# Substitutions in a minibinder against a cyclophilin TM1367-like protein

The surface this binder covered was a patch of tryptophan and tyrosine side chains, presented by strands and a neighbouring loop, with an isoleucine to one side and charged residues around it. It belongs to a cyclophilin TM1367-like domain-containing protein from Nitrososphaerota. The binder, a 93-residue minibinder, met it with its third and fourth helices.

Target sequence: MKRIINVVFLDLDNKNVRIELNDALSPKTFKAILDNLPVEVSINKWGEELYTDRTTIAVGQEDNAKTEVNELDVAYWPEGNALCLFYGPTPISKNGKIITYSPVNIIGKIVDSSNKDDILNQIKERAKVIIGKSI

Starting binder: SREKRRLLEKARRLAKELKALAEDESTPKETILEKARELLKILEKVAPPRVADAHLARIELLEKDSSPKTYKKFRDSQEMLIIVIEKSFEALN

All structures and outcomes here came from computational predictions, and no affinity was measured.

At the start, binder R50 lay against target Y51 and W77 and formed a salt bridge with target E49. Binder V51, A54 and V84 gathered around target Y101, while binder M80 touched target I92. Further salt bridges joined binder D53 to target R54 and binder R58 to target E79. Substitutions always refer to the binder.

## 1. R50F

R50F, placed in the starting design, seemed inconsequential for predicted binding. This helix 3 position gave up its salt bridge to target E49, but the phenylalanine kept target Y51 and W77 and also reached W46 and Y101. Broader aromatic packing may have offset the lost charge pair. The substitution was not kept.

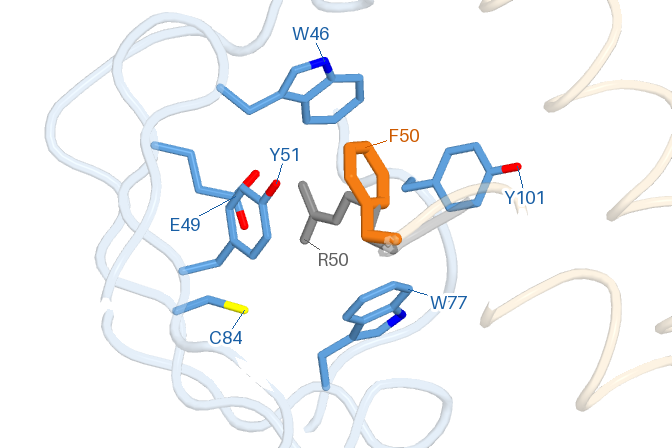
R50F, with the old side chain in gray, the new one in orange, and target residues including W46, E49, Y51, W77 and Y101 in blue. Each close-up shows one of several predicted models, with close polar atoms joined by dashes; the text counts only contacts that most of the models share.

## 2. R50W/V51Y

Relative to the starting design, R50W/V51Y was predicted to bind far worse. The original residues had covered target Y51, W77 and Y101, whereas this variant could not be placed reliably on the target. Two adjacent large rings may have crowded the patch, but there were no trustworthy new contacts to check that against.

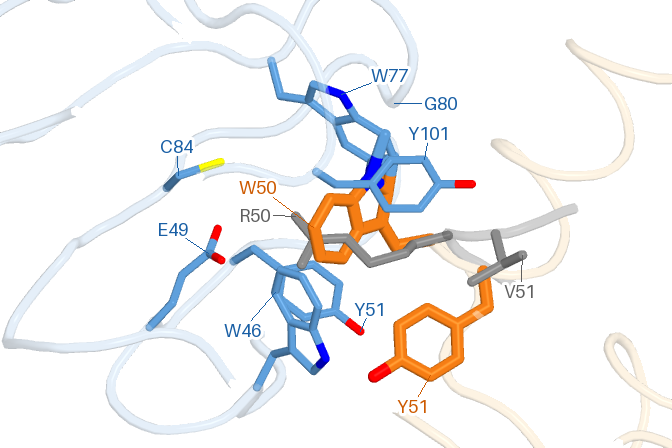
R50W/V51Y with target W46, E49, Y51, W77 and Y101.

## 3. A54H/M80D

Against the target, the A54H/M80D variant performed far worse than the starting design in the predictions. Binder A54 had nestled against target W77, E79 and Y101, and binder M80, on helix 4, against target I92. No dependable binding arrangement remained. Either extra bulk at the alanine site or a carboxylate beside a hydrophobic residue could have been responsible.

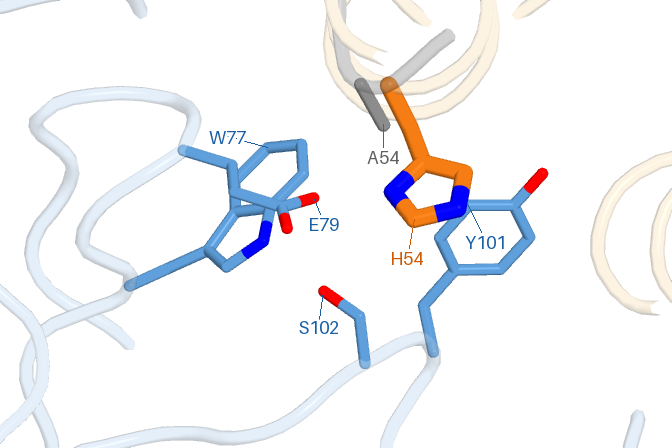
A54H with target W77, E79, Y101 and S102.

## 4. D53N

Applied to this binder, D53N was predicted to be neutral for binding. The aspartate on helix 3 had paired with target R54, which the uncharged asparagine only grazed. That salt bridge apparently contributed little, as is common when water competes for both charges. The starting design remained the best so far.

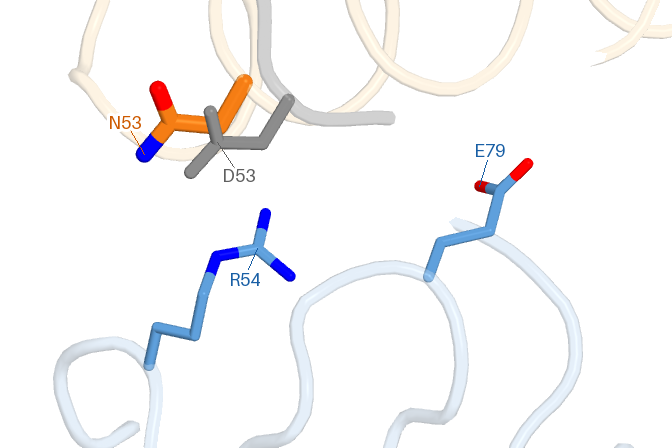
D53N with target R54 and E79.

## 5. R58M

The modelled interface after R58M was far more stable. The arginine on helix 3 had formed a salt bridge with target E79, while the methionine hardly reached it. The binder shifted: its R50 gained a backbone hydrogen bond to target Y51, and its D53 hydrogen-bonded to the same tyrosine, although it also approached the like-charged target D53. Binder A54 lost contact with target E79.

Since the methionine touched so little, the gain plausibly came from releasing a tether and letting the helix settle differently. R58M was carried forward.

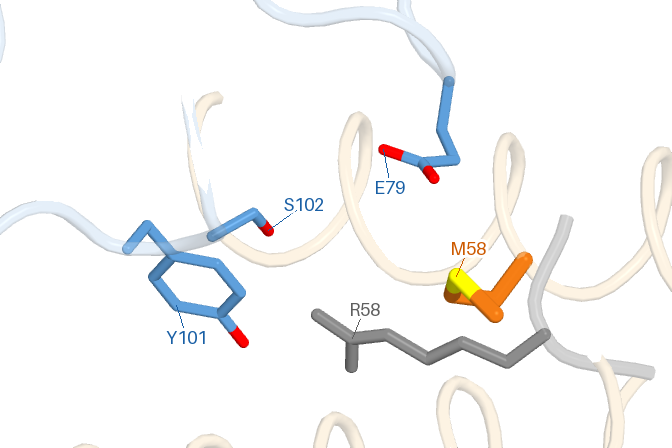
R58M with target E79, Y101 and S102.

## 6. V84T/K87H

In the best design so far, V84T/K87H appeared strongly unfavorable to predicted binding. On helix 4, the threonine kept valine's contact with target Y101 and added I92. The histidine stayed on target I92, as the lysine had, and hydrogen-bonded to the backbone of target P91.

Meanwhile, binder D53 lost its hydrogen bond to target Y51 and a salt bridge to target R126, though it also moved clear of target D53. Those lost bonds, or a hydroxyl in a hydrophobic contact, may have outweighed the local gains.

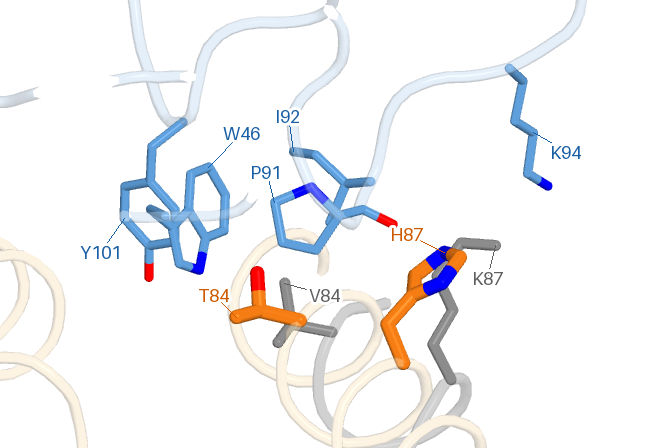
V84T/K87H with target P91, I92 and Y101.

## 7. D53F

Compared with the best design so far, D53F was expected to bind about the same. The binder lost its hydrogen bond to target Y51 and its salt bridge to target R126, but also shed the repulsion from target D53. The new ring rested on target Y51, D53, W77 and G80. This looked like an even trade of polar contacts for packing, and the aspartate stayed.

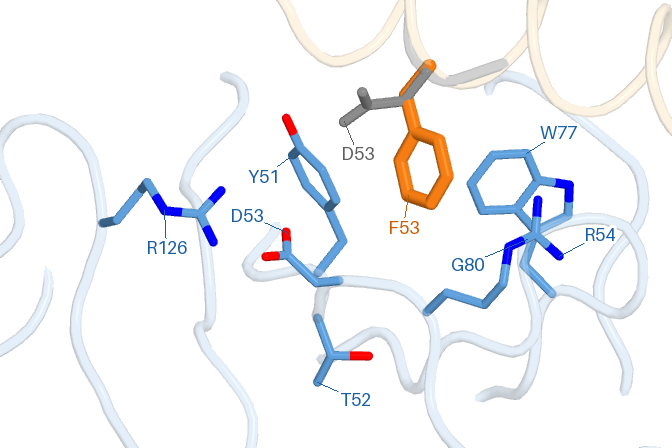
D53F with target Y51, D53, W77, G80 and R126.

## 8. P49K/S88E

The P49K/S88E variant outperformed the best design so far in predicted binding. The proline at the start of helix 3 had only brushed target Y51, E125 and R126. The lysine lay against target N44, despite bringing its positive charge near target R126, and binder D53 lost its salt bridge to that arginine. Position 88, on helix 4, made no consistent target contact before or after.

The new packing may have helped, but an indirect effect of the glutamate on charge or helix stability could not be excluded. Both substitutions were carried forward alongside R58M.

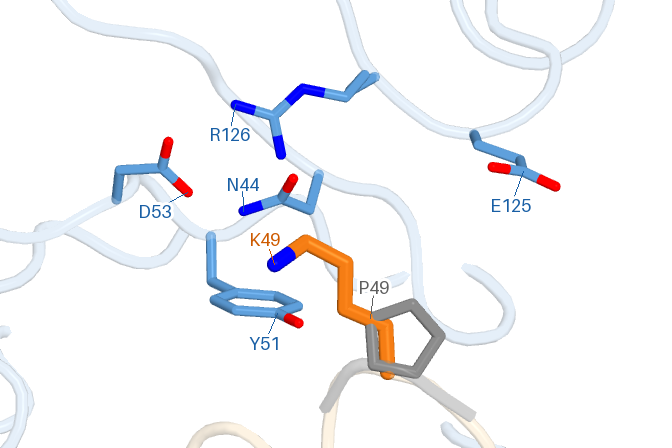
P49K with target N44, Y51, E125 and R126.

## 9. V51M

V51M was predicted to have a neutral effect on binding the target. Valine and methionine both leaned on target Y101 from helix 3, so the longer hydrophobic chain seemed to fit without finding another partner. Valine was retained.

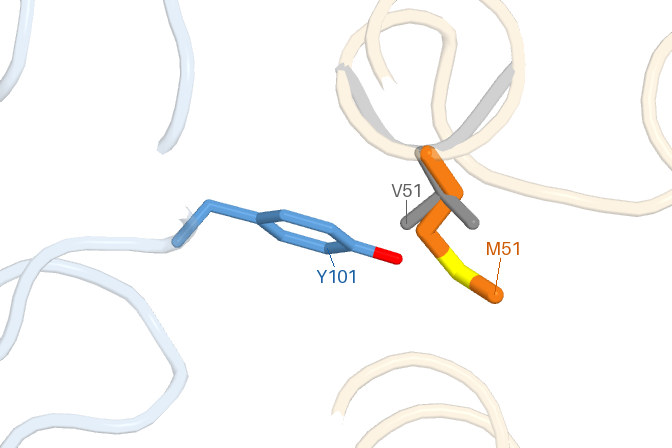
V51M with target Y101.

## 10. R50Y/A54L

After R50Y/A54L, the computed interface was far less stable. By now binder R50 had been contacting target W46, Y51, W77 and Y101 while pairing with target E49. Of these, the tyrosine kept only Y101, instead touching target S102 and hydrogen-bonding to target E79. Position 54 exchanged target W77 for I92 and kept Y101. Helix 3 appeared to have slid off the aromatic strands, though this pair alone could not show which substitution drove it.

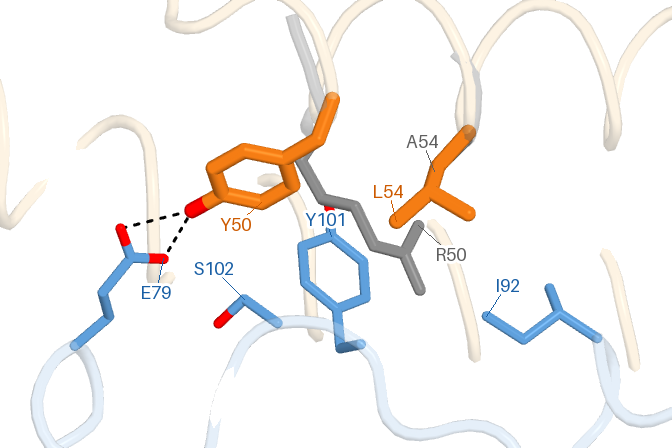
R50Y/A54L with target E79, I92, Y101 and S102, the old binder superimposed on the new pose.

## 11. K49G

K49G, introduced into the best design so far, looked highly unfavorable to binding in the model. The lysine's contact with target N44 disappeared, and the glycine made only glancing contact with target Y51. Proline had also touched little here, so lost packing may not have been the whole story: glycine's flexibility could have loosened the helix just before binder R50.

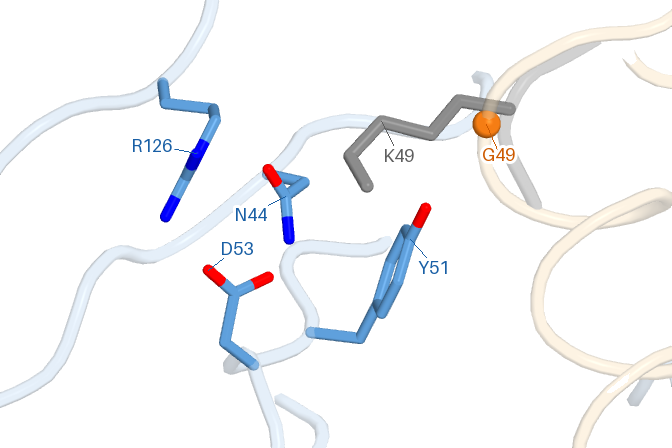
K49G with target N44, Y51, D53 and R126.

## 12. E60K/M80R

Relative to the best design so far, E60K/M80R was predicted to bind worse. Binder E60, on helix 3, had formed a salt bridge with target R54, and lysine replaced that attraction with a like charge. The arginine at position 80 preserved methionine's contacts with target I92 and Y101 and added hydrogen bonds to the backbone of target T100 and Y101. The charge reversal was therefore the likelier cause, although it was not tested alone.

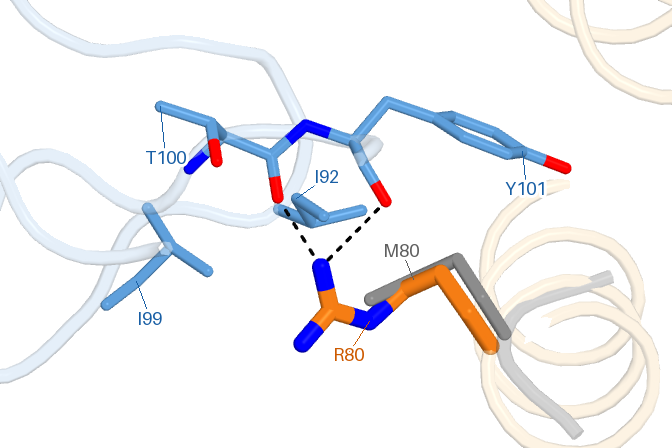
M80R with target I92, I99, T100 and Y101.

## 13. A54L

The A54L variant fared far worse against the target than the best design so far, according to the prediction. Leucine touched target W77 and Y101 just as alanine had, so the contacts did not explain the drop. A reasonable inference was that only a small side chain lets helix 3 sit close to these rings, which also fitted the earlier pairs containing A54H and A54L.

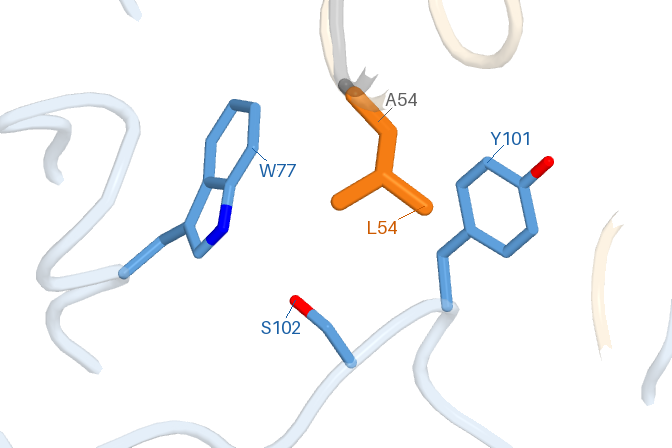
A54L with target W77, Y101 and S102.

## 14. K49M/D53S

In this binder, K49M/D53S was predicted to be very detrimental to binding. Position 49 moved from target N44 to target D53. The serine lost aspartate's hydrogen bond and packing with target Y51 and scarcely reached target R54 and E79. Farther away, binder A57 left target W77, and the salt bridges from binder E60 to target R54 and binder K73 to target E79 broke. The spread of losses suggested a disturbed fit, which could not be assigned to either substitution.

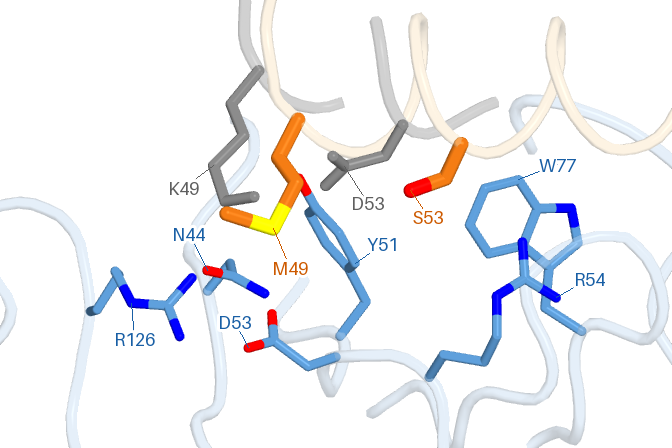
K49M/D53S with target N44, Y51, D53 and R54.

## 15. M80E/K87E

With M80E/K87E, the interface was expected to be less stable. Both helix 4 positions lost contact with target I92, although binder E80 still touched target Y101 and binder E87 paired with target K94. Binder R50 gained a hydrogen bond to target S102 but lost its salt bridge to target E49. The new polar contacts apparently did not repay these losses.

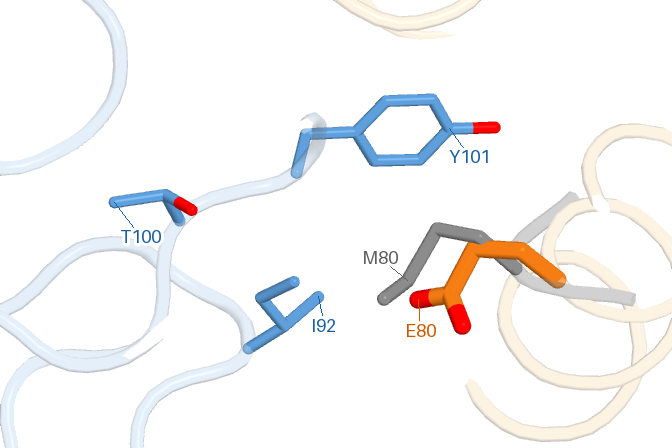
M80E with target I92, T100 and Y101.

## 16. R50V/M80L

Placed in the best design so far, R50V/M80L seemed severely unfavorable to predicted binding. No convincing complex emerged. A short valine could hardly reproduce arginine's reach across the aromatic patch to target E49, making it the natural suspect. However, the leucine may also have disturbed the packing that methionine had made with target I92 and Y101.

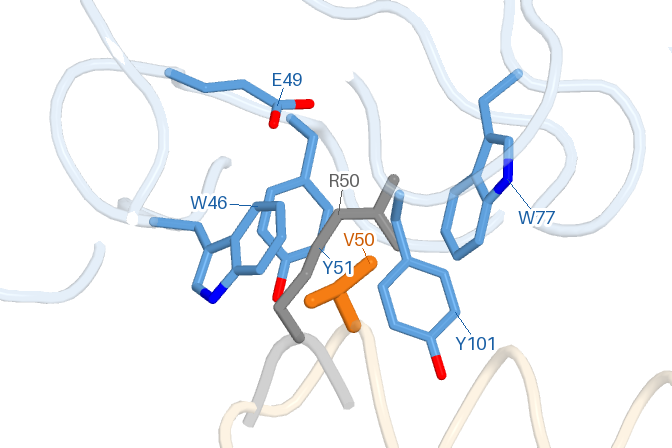
R50V with target W46, E49, Y51, W77 and Y101.

## 17. P48S/A57Q

P48S/A57Q was predicted to bind about as well as the best design so far. The loop proline had skimmed target W46, and the serine found no regular partner. The binder sat differently, with position 57 on helix 3 leaving target W77 and E79 to contact target I92 and hydrogen-bond to its backbone. This alternative arrangement offered no clear advantage and was not kept.

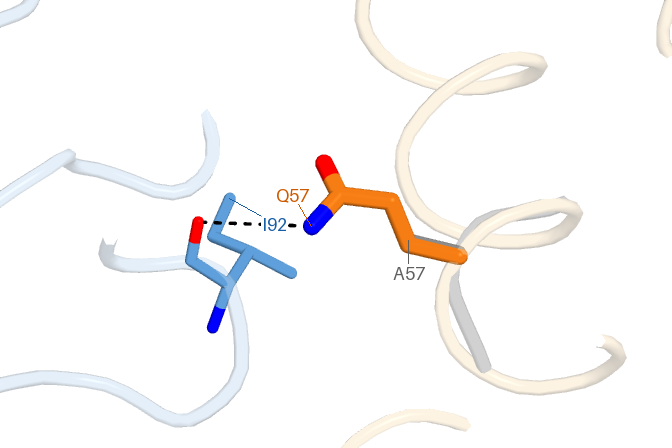
A57Q with target I92, the old binder superimposed on the new pose.

## What this target wants from a binder

The best design overall carried P49K/R58M/S88E. Its interface was modelled with confidence, and it was predicted to bind far better than the start.

Final binder: SREKRRLLEKARRLAKELKALAEDESTPKETILEKARELLKILEKVAPKRVADAHLAMIELLEKDSSPKTYKKFRDSQEMLIIVIEKEFEALN

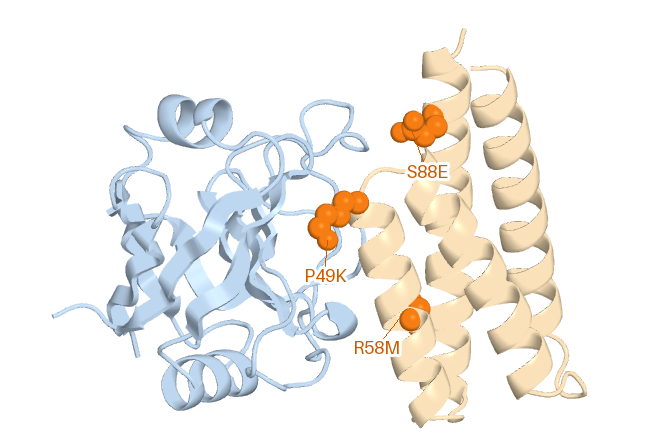
The final complex, with the target in pale blue, the binder in pale orange, and the side chains changed by P49K/R58M/S88E as orange spheres.

The predictions favored close coverage of the target's aromatic patch. Binder R50 spanned target W46, Y51, W77 and Y101 and paired with E49, though phenylalanine did as well in the starting design. Nearby, they favored a small alanine at binder position 54, lysine over glycine at 49, and methionine over the salt-bridging arginine at 58. Position 51 accepted valine or methionine, and 53 accepted aspartate, asparagine or phenylalanine.

On helix 4, the favored design covered target I92 and Y101 with the nonpolar parts of binder M80, V84 and K87. Binder E60 and K73 supplied complementary charges for target R54 and E79. Support for these positions was less direct, resting on contacts and paired substitutions.

The clearest things to avoid were bulk at binder position 54 and glycine at 49. More tentatively, the predictions disfavored large rings at both 50 and 51, a short side chain at 50, acidic residues facing target I92, and a positive charge facing target R54.